The target was a CSD domain-containing protein from Alcaligenaceae: MQRRYRMNDVGVIKVIDSLKGFGFITPTKGREVFFHASDCSVGILELRIGDMVRFRIAGEGKRRRAVSVNPIEVI

The starting binder was an antibody Fv: VH: QITLKESGPTLVKPTQTLTLTCTVSGFSLTRYDVHWIRQPPGKALEWLGVIWIDGDKSYNAAFMSRLTITKDNSKNQVVLTMNNMDPVDTATYYCARLNFSSNGLDYWGQGTLVTVSS VL: DIQMTQSPSSLSASVGDRVTITCKASQDISNYLAWYQQKPGKAPKLLIYDATTRHTGVPDRFSGSGYGTDFTFTISSLQPEDIATYFCQQAYSGPGTFGQGTKLEIK

Structure prediction before any mutation:
Amino acid sequence: MQRRYRMNDVGVIKVIDSLKGFGFITPTKGREVFFHASDCSVGILELRIGDMVRFRIAGEGKRRRAVSVNPIEVI
Amino acid sequence: QITLKESGPTLVKPTQTLTLTCTVSGFSLTRYDVHWIRQPPGKALEWLGVIWIDGDKSYNAAFMSRLTITKDNSKNQVVLTMNNMDPVDTATYYCARLNFSSNGLDYWGQGTLVTVSS
Amino acid sequence: DIQMTQSPSSLSASVGDRVTITCKASQDISNYLAWYQQKPGKAPKLLIYDATTRHTGVPDRFSGSGYGTDFTFTISSLQPEDIATYFCQQAYSGPGTFGQGTKLEIK
């Protein structure tokens, strides 16, 4: 079974639950994607709803999640 | 000015291991993913693999048993290693960076021709 | 793997002609498609990404269209410097596969 990934995705953090250590991203393309705090480049407490992030989608179906979640700095 | 440059041996014997280094300038490997692509003479481009900004890797299944990509962010280097070379692996090898906002390979190295021959 | 099929494999046209190249994906790739130009002896150069968006510095005569599985690349008025091989690439999922290429020649 081939692992699905895109070269790159960008989205906006929509939901953060800092206590349970997860959140959801609204991608610029496609449906919302779950992420776990362990898959963030920064601590989850440093992320806020509305932050722009880059990420990659890993897994399919119920295992679909965002990995390598990195905040994007505005320049 | 953004540049990528492939370096390494241009002649390799069958069964030997190829090691190519992509040296980048004008951008950080902490902010851009780097891909390896090859092109046999007169033929189509073949995607080999990528090293993501976080150091994770993804490989073309056809090559994953003998392909390794690594990087050193502080040295601006991405290294391709391909074991057990065969004459069919003769190709120009390119490194290229991914623009995360476009998913396009926006800058490419000039390429290096690697010939596999006894 | 997602297969990308380009047509035609080669094309001969005159300066000023409208040139059209197509690319078909073996499954839905949304708009995750890029077009590249490769001149003889040179590395490929990105022209179009997200199926329709011109990369910075690319002349207006180059355009792209399509969504899903069927994509079209157009040169509105062919110039002598456009002699090249053109490739599409899907950027939807790994491996990011390329089409076989279309060799464009000037009559």

The site comprised a target loop running from Arg4 to Asn8, strand residues Asp9, Arg54 and Arg56, and loop residues including Lys29, Ser68, Asn70 and Ile72. Numbering is sequential along each chain and follows no antibody scheme. All structures and binding outcomes were computed, not measured. Each variant was built on and compared with the best design so far, called the reference.

## Variant 1

Heavy-chain D56P with light-chain Y32T gave weaker predicted binding. Heavy-chain Asp56 had formed a salt bridge with target Arg56, and light-chain Tyr32 had hydrogen-bonded to target Arg6 and Asp9. The variant could not be placed reliably, but proline lacks the charge and threonine probably lacked the reach for these contacts.

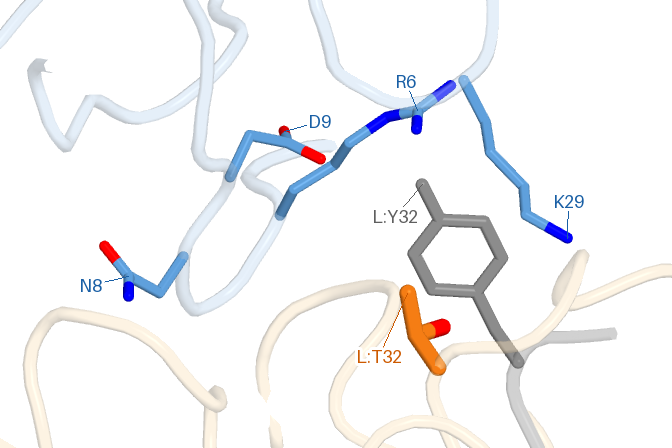
Light-chain Y32T is shown with the old side chain gray, the new one orange, and target Arg6, Asp9 and Lys29 blue. These views use one predicted model apiece and draw its polar contacts as dashes; the text follows the consensus of the predictions, so the two can differ.

## Variant 2

Heavy-chain D56F/N103T with light-chain D50G/A91I was expected to reduce affinity. The two aspartates had paired with target Arg56 and Lys29, heavy-chain Asn103 had bonded to the target Asn8 backbone, and light-chain Ala91 had rested against target Met7. No dependable complex emerged, although removing two charge partners was a plausible cost.

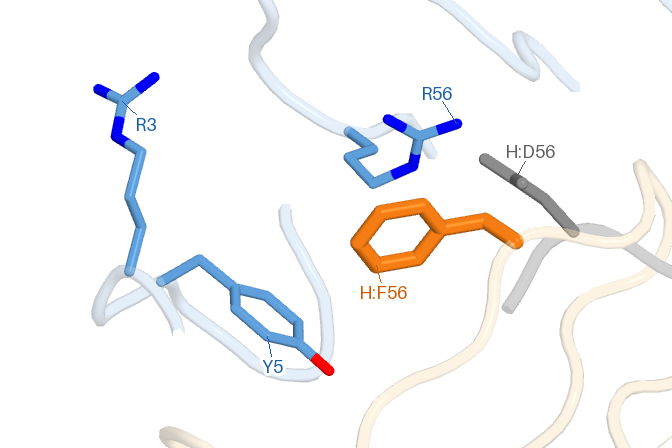
Heavy-chain D56F is shown with target Arg3, Tyr5 and Arg56.

## Variant 3

With heavy-chain W52Q and light-chain Y32E/A91Y/P95N, predicted binding was weaker. Heavy-chain Trp52 had lain against target Tyr5, Met7 and Arg56, whereas light-chain Pro95 had made no lasting contact. The new arrangement was uncertain, but exchanging two aromatic rings for flexible polar side chains may have sacrificed packing.

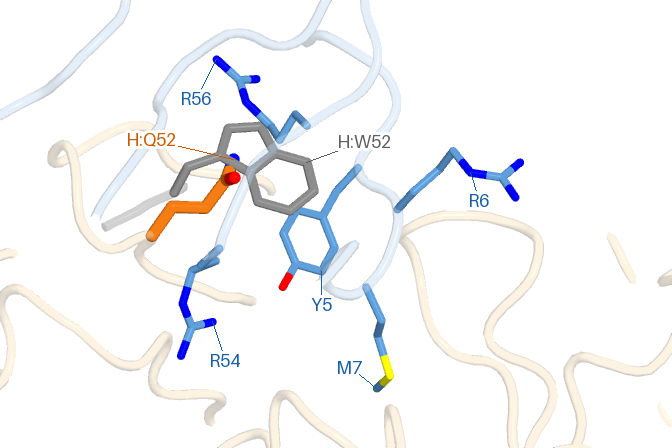
Heavy-chain W52Q is shown with target Tyr5, Met7 and Arg56.

## Variant 4

Heavy-chain I53Y with light-chain G96L was expected to enhance affinity greatly, and this variant became the reference. Heavy-chain Tyr53 kept the contacts with target Arg54 and Asn70, also met Ser68, and hydrogen-bonded to its backbone. Light-chain Leu96 reached target Met7, where glycine had offered no side chain. Heavy-chain Arg31 also gained a backbone hydrogen bond to target Arg54. A ring with a polar tip and a nonpolar partner for methionine both made chemical sense, but their contributions were not separated.

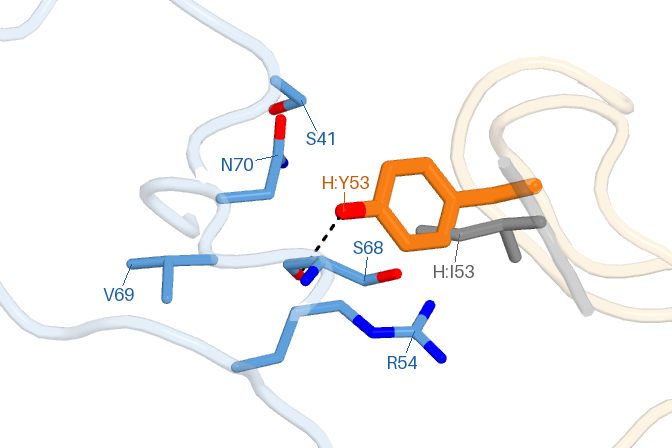
Heavy-chain I53Y is shown with target Arg54, Ser68 and Asn70.

## Variant 5

Light-chain N31E/S93F weakened predicted binding. Light-chain Asn31 had hydrogen-bonded to target Lys29, which glutamate only grazed despite its complementary charge. The new phenylalanine lay against target Arg4, Tyr5 and Arg6, but neighboring light-chain Tyr92 lost its backbone bond to target Met7. The added packing apparently did not repay the lost bonds.

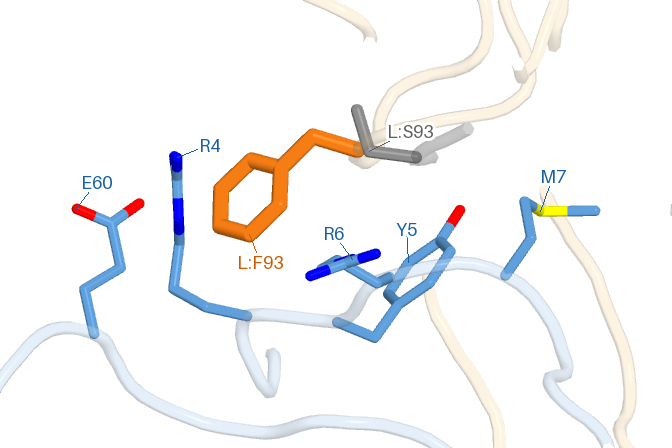
Light-chain S93F is shown with target Arg4, Tyr5, Arg6 and Met7.

## Variant 6

Heavy-chain S58P with light-chain Y32H gave much weaker predicted binding. Proline lost the serine's contact with target Tyr5, and histidine kept none of the tyrosine's contacts with target Arg6, Asp9 and Lys29. Light-chain Asn31 also lost its bond to target Lys29. New packing by heavy-chain Trp52 and Leu98 evidently did not compensate.

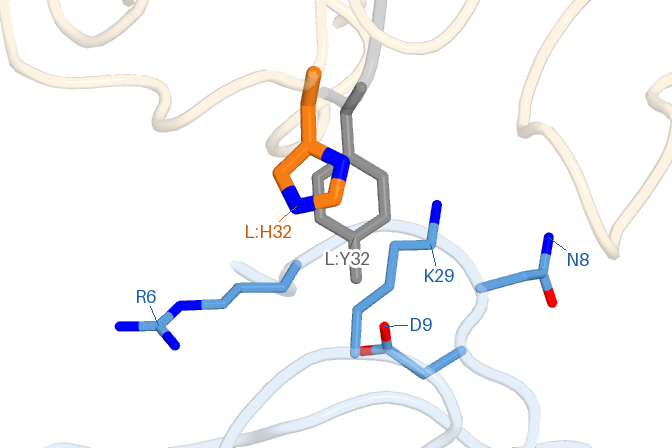
Light-chain Y32H is shown with target Arg6, Asp9 and Lys29.

## Variant 7

Light-chain Y92H/S93D was expected to reduce affinity. The aspartate gained a salt bridge with target Arg4. The histidine still leaned on target Arg6 but lacked the tyrosine's backbone hydrogen bonds to Arg6 and Met7, which may have mattered more than the new charge pair.

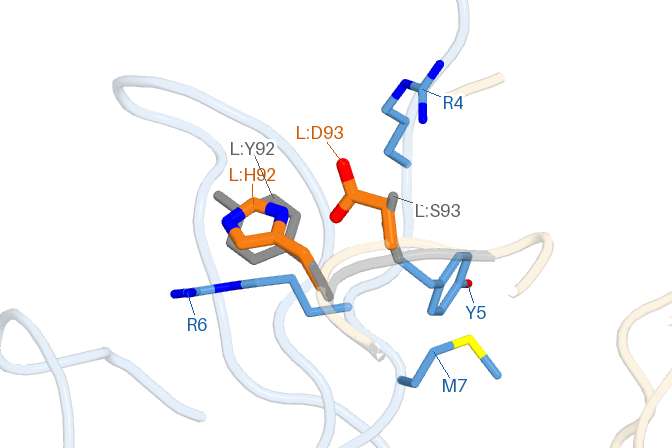
Light-chain Y92H/S93D is shown with target Arg4, Arg6 and Met7.

## Variant 8

For heavy-chain D33T/S58Y with light-chain Y32N/S93Y, predicted binding was far weaker, and no reliable geometry was obtained. The substitutions removed the heavy-chain carboxylate that had paired with target Arg54 and the light-chain ring that had covered target Asp9 and Lys29. Two tyrosines replacing small serines may also have crowded the interface.

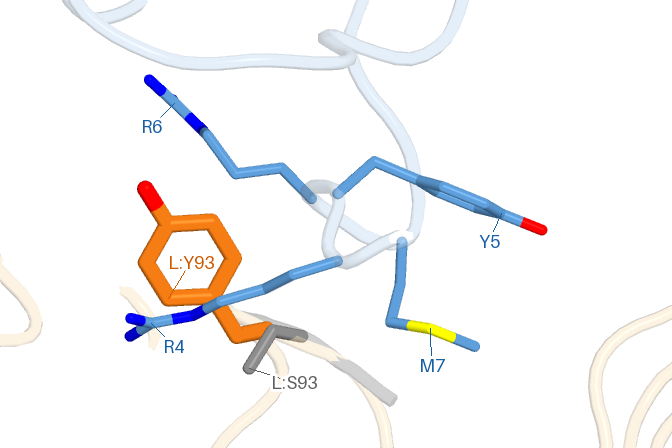
Light-chain S93Y is shown with target Arg4, Tyr5, Arg6 and Met7.

## Variant 9

Heavy-chain Y53V/F100L with light-chain N31D/Y92N was expected to reduce affinity sharply. The three rings removed had together contacted target Arg6, Arg54, Ser68, Asn70 and Ile72. Smaller side chains probably covered this surface less well, though their positions could not be established.

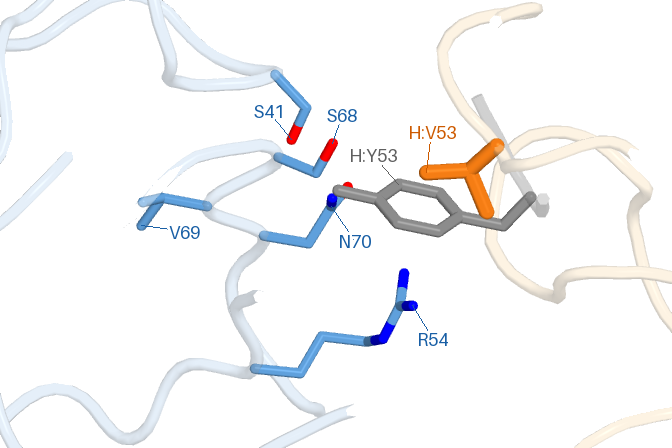
Heavy-chain Y53V is shown with target Arg54, Ser68 and Asn70.

## Variant 10

Light-chain Y32R alone made predicted binding weaker. Arginine formed a salt bridge with target Asp9 but gave up the tyrosine's hydrogen bond to target Arg6 and its packing against Lys29. The bridge between light-chain Asp50 and target Lys29 also disappeared. With two basic target residues nearby, a neutral, hydrogen-bonding ring seemed to fit better than another positive charge.

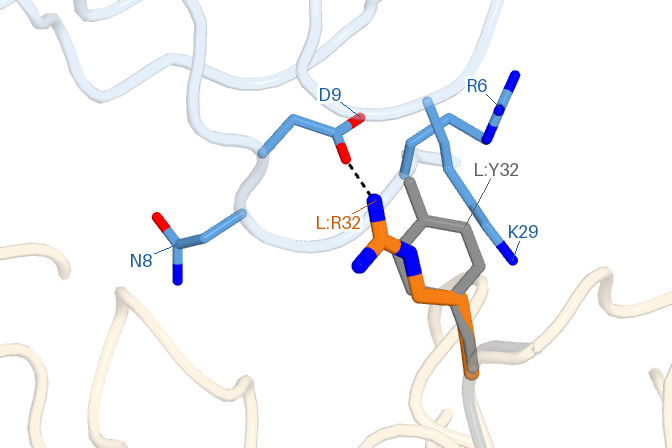
Light-chain Y32R is shown with target Arg6, Asp9 and Lys29.

## Variant 11

With heavy-chain W52Y/F100W, predicted binding was much weaker. The original tryptophan had contacted target Tyr5, Met7 and Arg56, and the phenylalanine target Arg54 and Ile72. Both positions stayed aromatic, suggesting that size and shape mattered, but the model was too uncertain to show how.

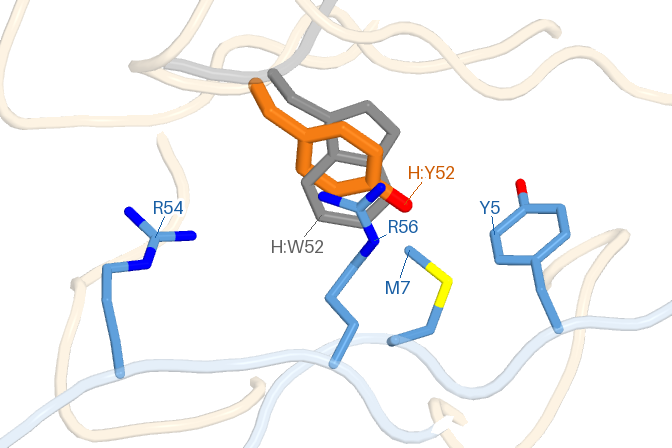
Heavy-chain W52Y is overlaid on the reference pose with target Tyr5, Met7 and Arg56.

## Variant 12

Heavy-chain R31K/S58N/F100I/S101K gave stronger predicted binding, and all four substitutions passed into the reference. Heavy-chain Lys31 kept the backbone bond to target Arg54 but lost a salt bridge with target Glu73. The asparagine stayed against target Tyr5 and added a hydrogen bond to Gln2, while the isoleucine preserved the phenylalanine's contacts. Heavy-chain Lys101 reached target Ile72 and the Glu73 backbone, whereas serine had only brushed target Val10. The longer reach at heavy-chain positions 58 and 101 may have helped, although neither was tested alone.

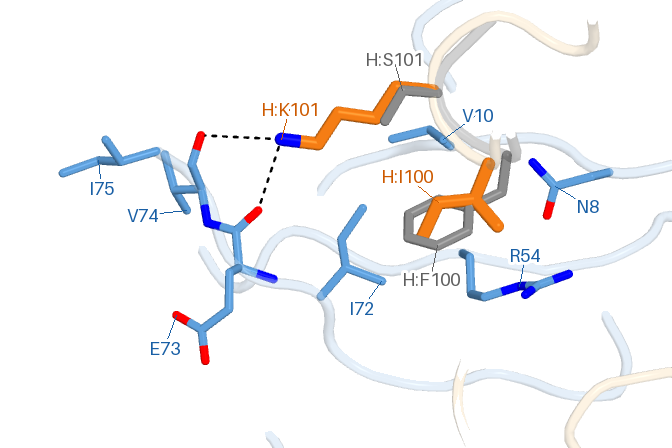
Heavy-chain F100I/S101K is shown with target Asn8, Arg54, Ile72 and Glu73.

## Variant 13

Heavy-chain K101W/N103L was expected to reduce affinity greatly. The lysine had bonded to the target Glu73 backbone, and the asparagine to both the backbone and side chain of target Asn8. No trustworthy complex resulted, but leucine cannot supply an amide's hydrogen bonds, and tryptophan may have been too bulky.

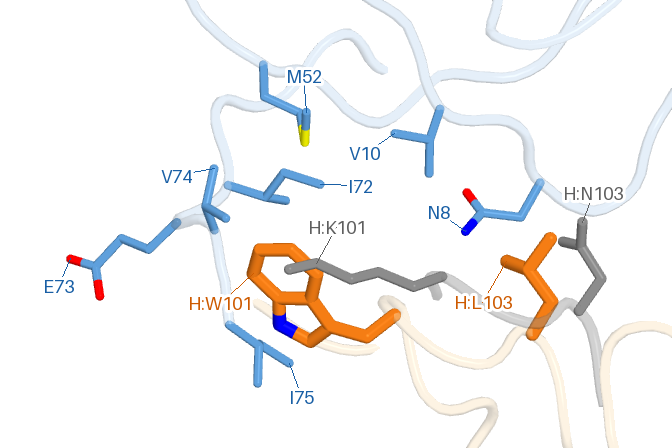
Heavy-chain K101W/N103L is shown with target Asn8, Ile72 and Glu73.

## Variant 14

Light-chain Y92F left predicted binding essentially unchanged, so the reference kept tyrosine. Phenylalanine retained the packing against target Arg6 and the backbone pairing with Met7, and it added a backbone bond to Arg6. The hydroxyl therefore appeared dispensable.

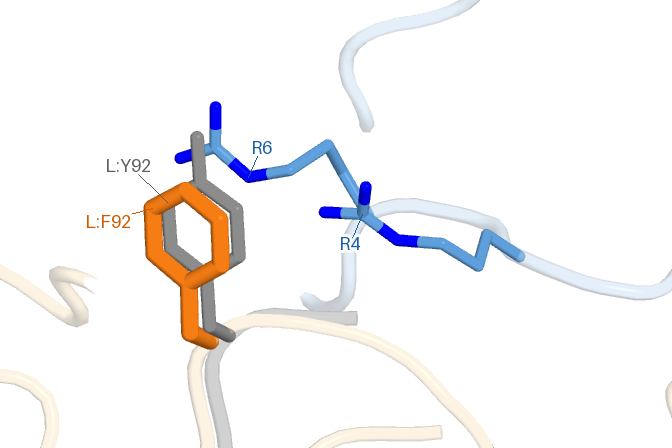
Light-chain Y92F is shown with target Arg4 and Arg6.

## Variant 15

Heavy-chain D54A/K57T/Y59F with light-chain S93D made predicted binding far weaker. Heavy-chain positions 54 and 59 lost their hydrogen bonds to target Ser68 and Gln2, respectively, while position 57 had no stable contact before or after. Heavy-chain Ile100 and Lys101 also lost packing against target Arg54 and Ile72. Light-chain Asp93 gained a salt bridge with target Arg6, apparently too little to offset these losses.

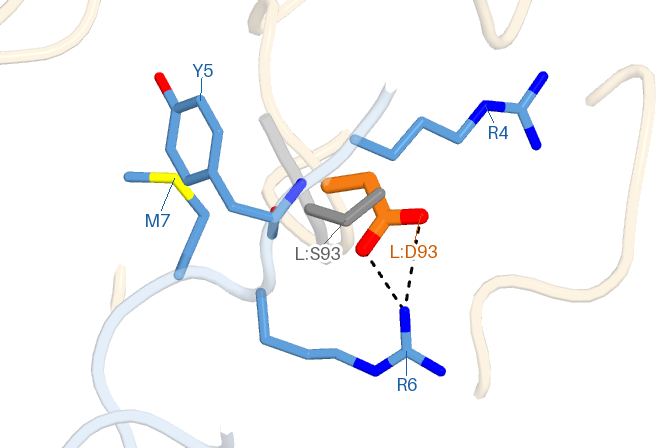
Light-chain S93D is shown with target Arg4, Tyr5, Arg6 and Met7.

## Variant 16

Heavy-chain Y32L was expected to enhance affinity and was carried forward. Both tyrosine and leucine only skimmed target Arg54, and heavy-chain Lys101 lost its packing against target Ile72. The contacts did not explain the gain.

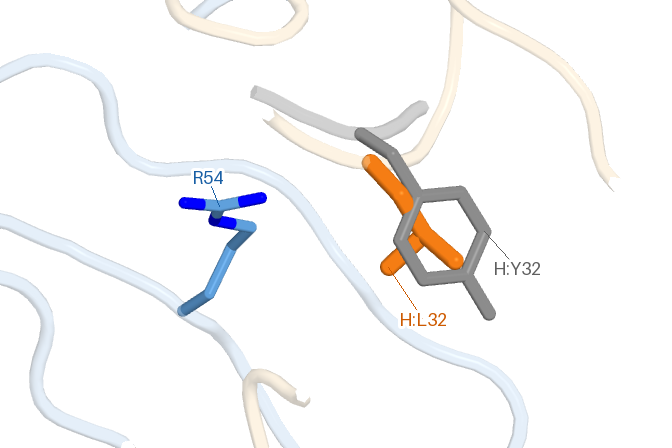
Heavy-chain Y32L is shown with target Arg54.

## The resulting design

Variant 16 was the best overall, with far stronger predicted binding than the start and a confidently modeled interface. It carried heavy-chain R31K/Y32L/I53Y/S58N/F100I/S101K and light-chain G96L: VH: QITLKESGPTLVKPTQTLTLTCTVSGFSLTKLDVHWIRQPPGKALEWLGVIWYDGDKNYNAAFMSRLTITKDNSKNQVVLTMNNMDPVDTATYYCARLNIKSNGLDYWGQGTLVTVSS VL: DIQMTQSPSSLSASVGDRVTITCKASQDISNYLAWYQQKPGKAPKLLIYDATTRHTGVPDRFSGSGYGTDFTFTISSLQPEDIATYFCQQAYSGPLTFGQGTKLEIK

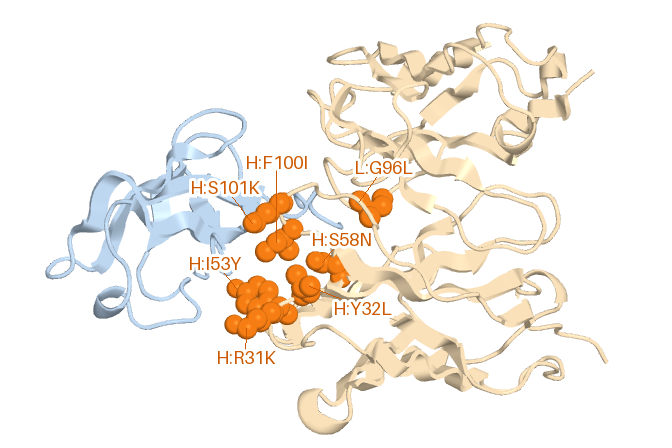
The whole complex is shown with the target pale blue, the binder pale orange, and side chains that differ from the start as orange spheres.

The predictions favored acidic partners for the target's basic residues: heavy-chain Asp33 for Arg54, heavy-chain Asp56 for Arg56, and light-chain Asp50 for Lys29. They favored nonpolar packing around target Met7 from heavy-chain Trp47 and Trp52 and light-chain Leu96, and against target Ile72 from heavy-chain Ile100. Tyrosines at heavy-chain 53 and light-chain 32 combined packing with hydrogen bonding, while heavy-chain Asp54 and Asn103 supplied polar partners for target Ser68 and Asn8. Light-chain positions 92 and 94 paired with the target backbone, and either tyrosine or phenylalanine served at 92. Leucine was preferred to tyrosine at heavy-chain 32, for no evident structural reason.

The predictions disfavored replacing light-chain Tyr32 and trading established hydrogen bonds for a new salt bridge. Variants that altered heavy-chain Trp52, or put an aromatic or acidic residue at light-chain 93, also had weaker predicted binding, although those substitutions always came with others.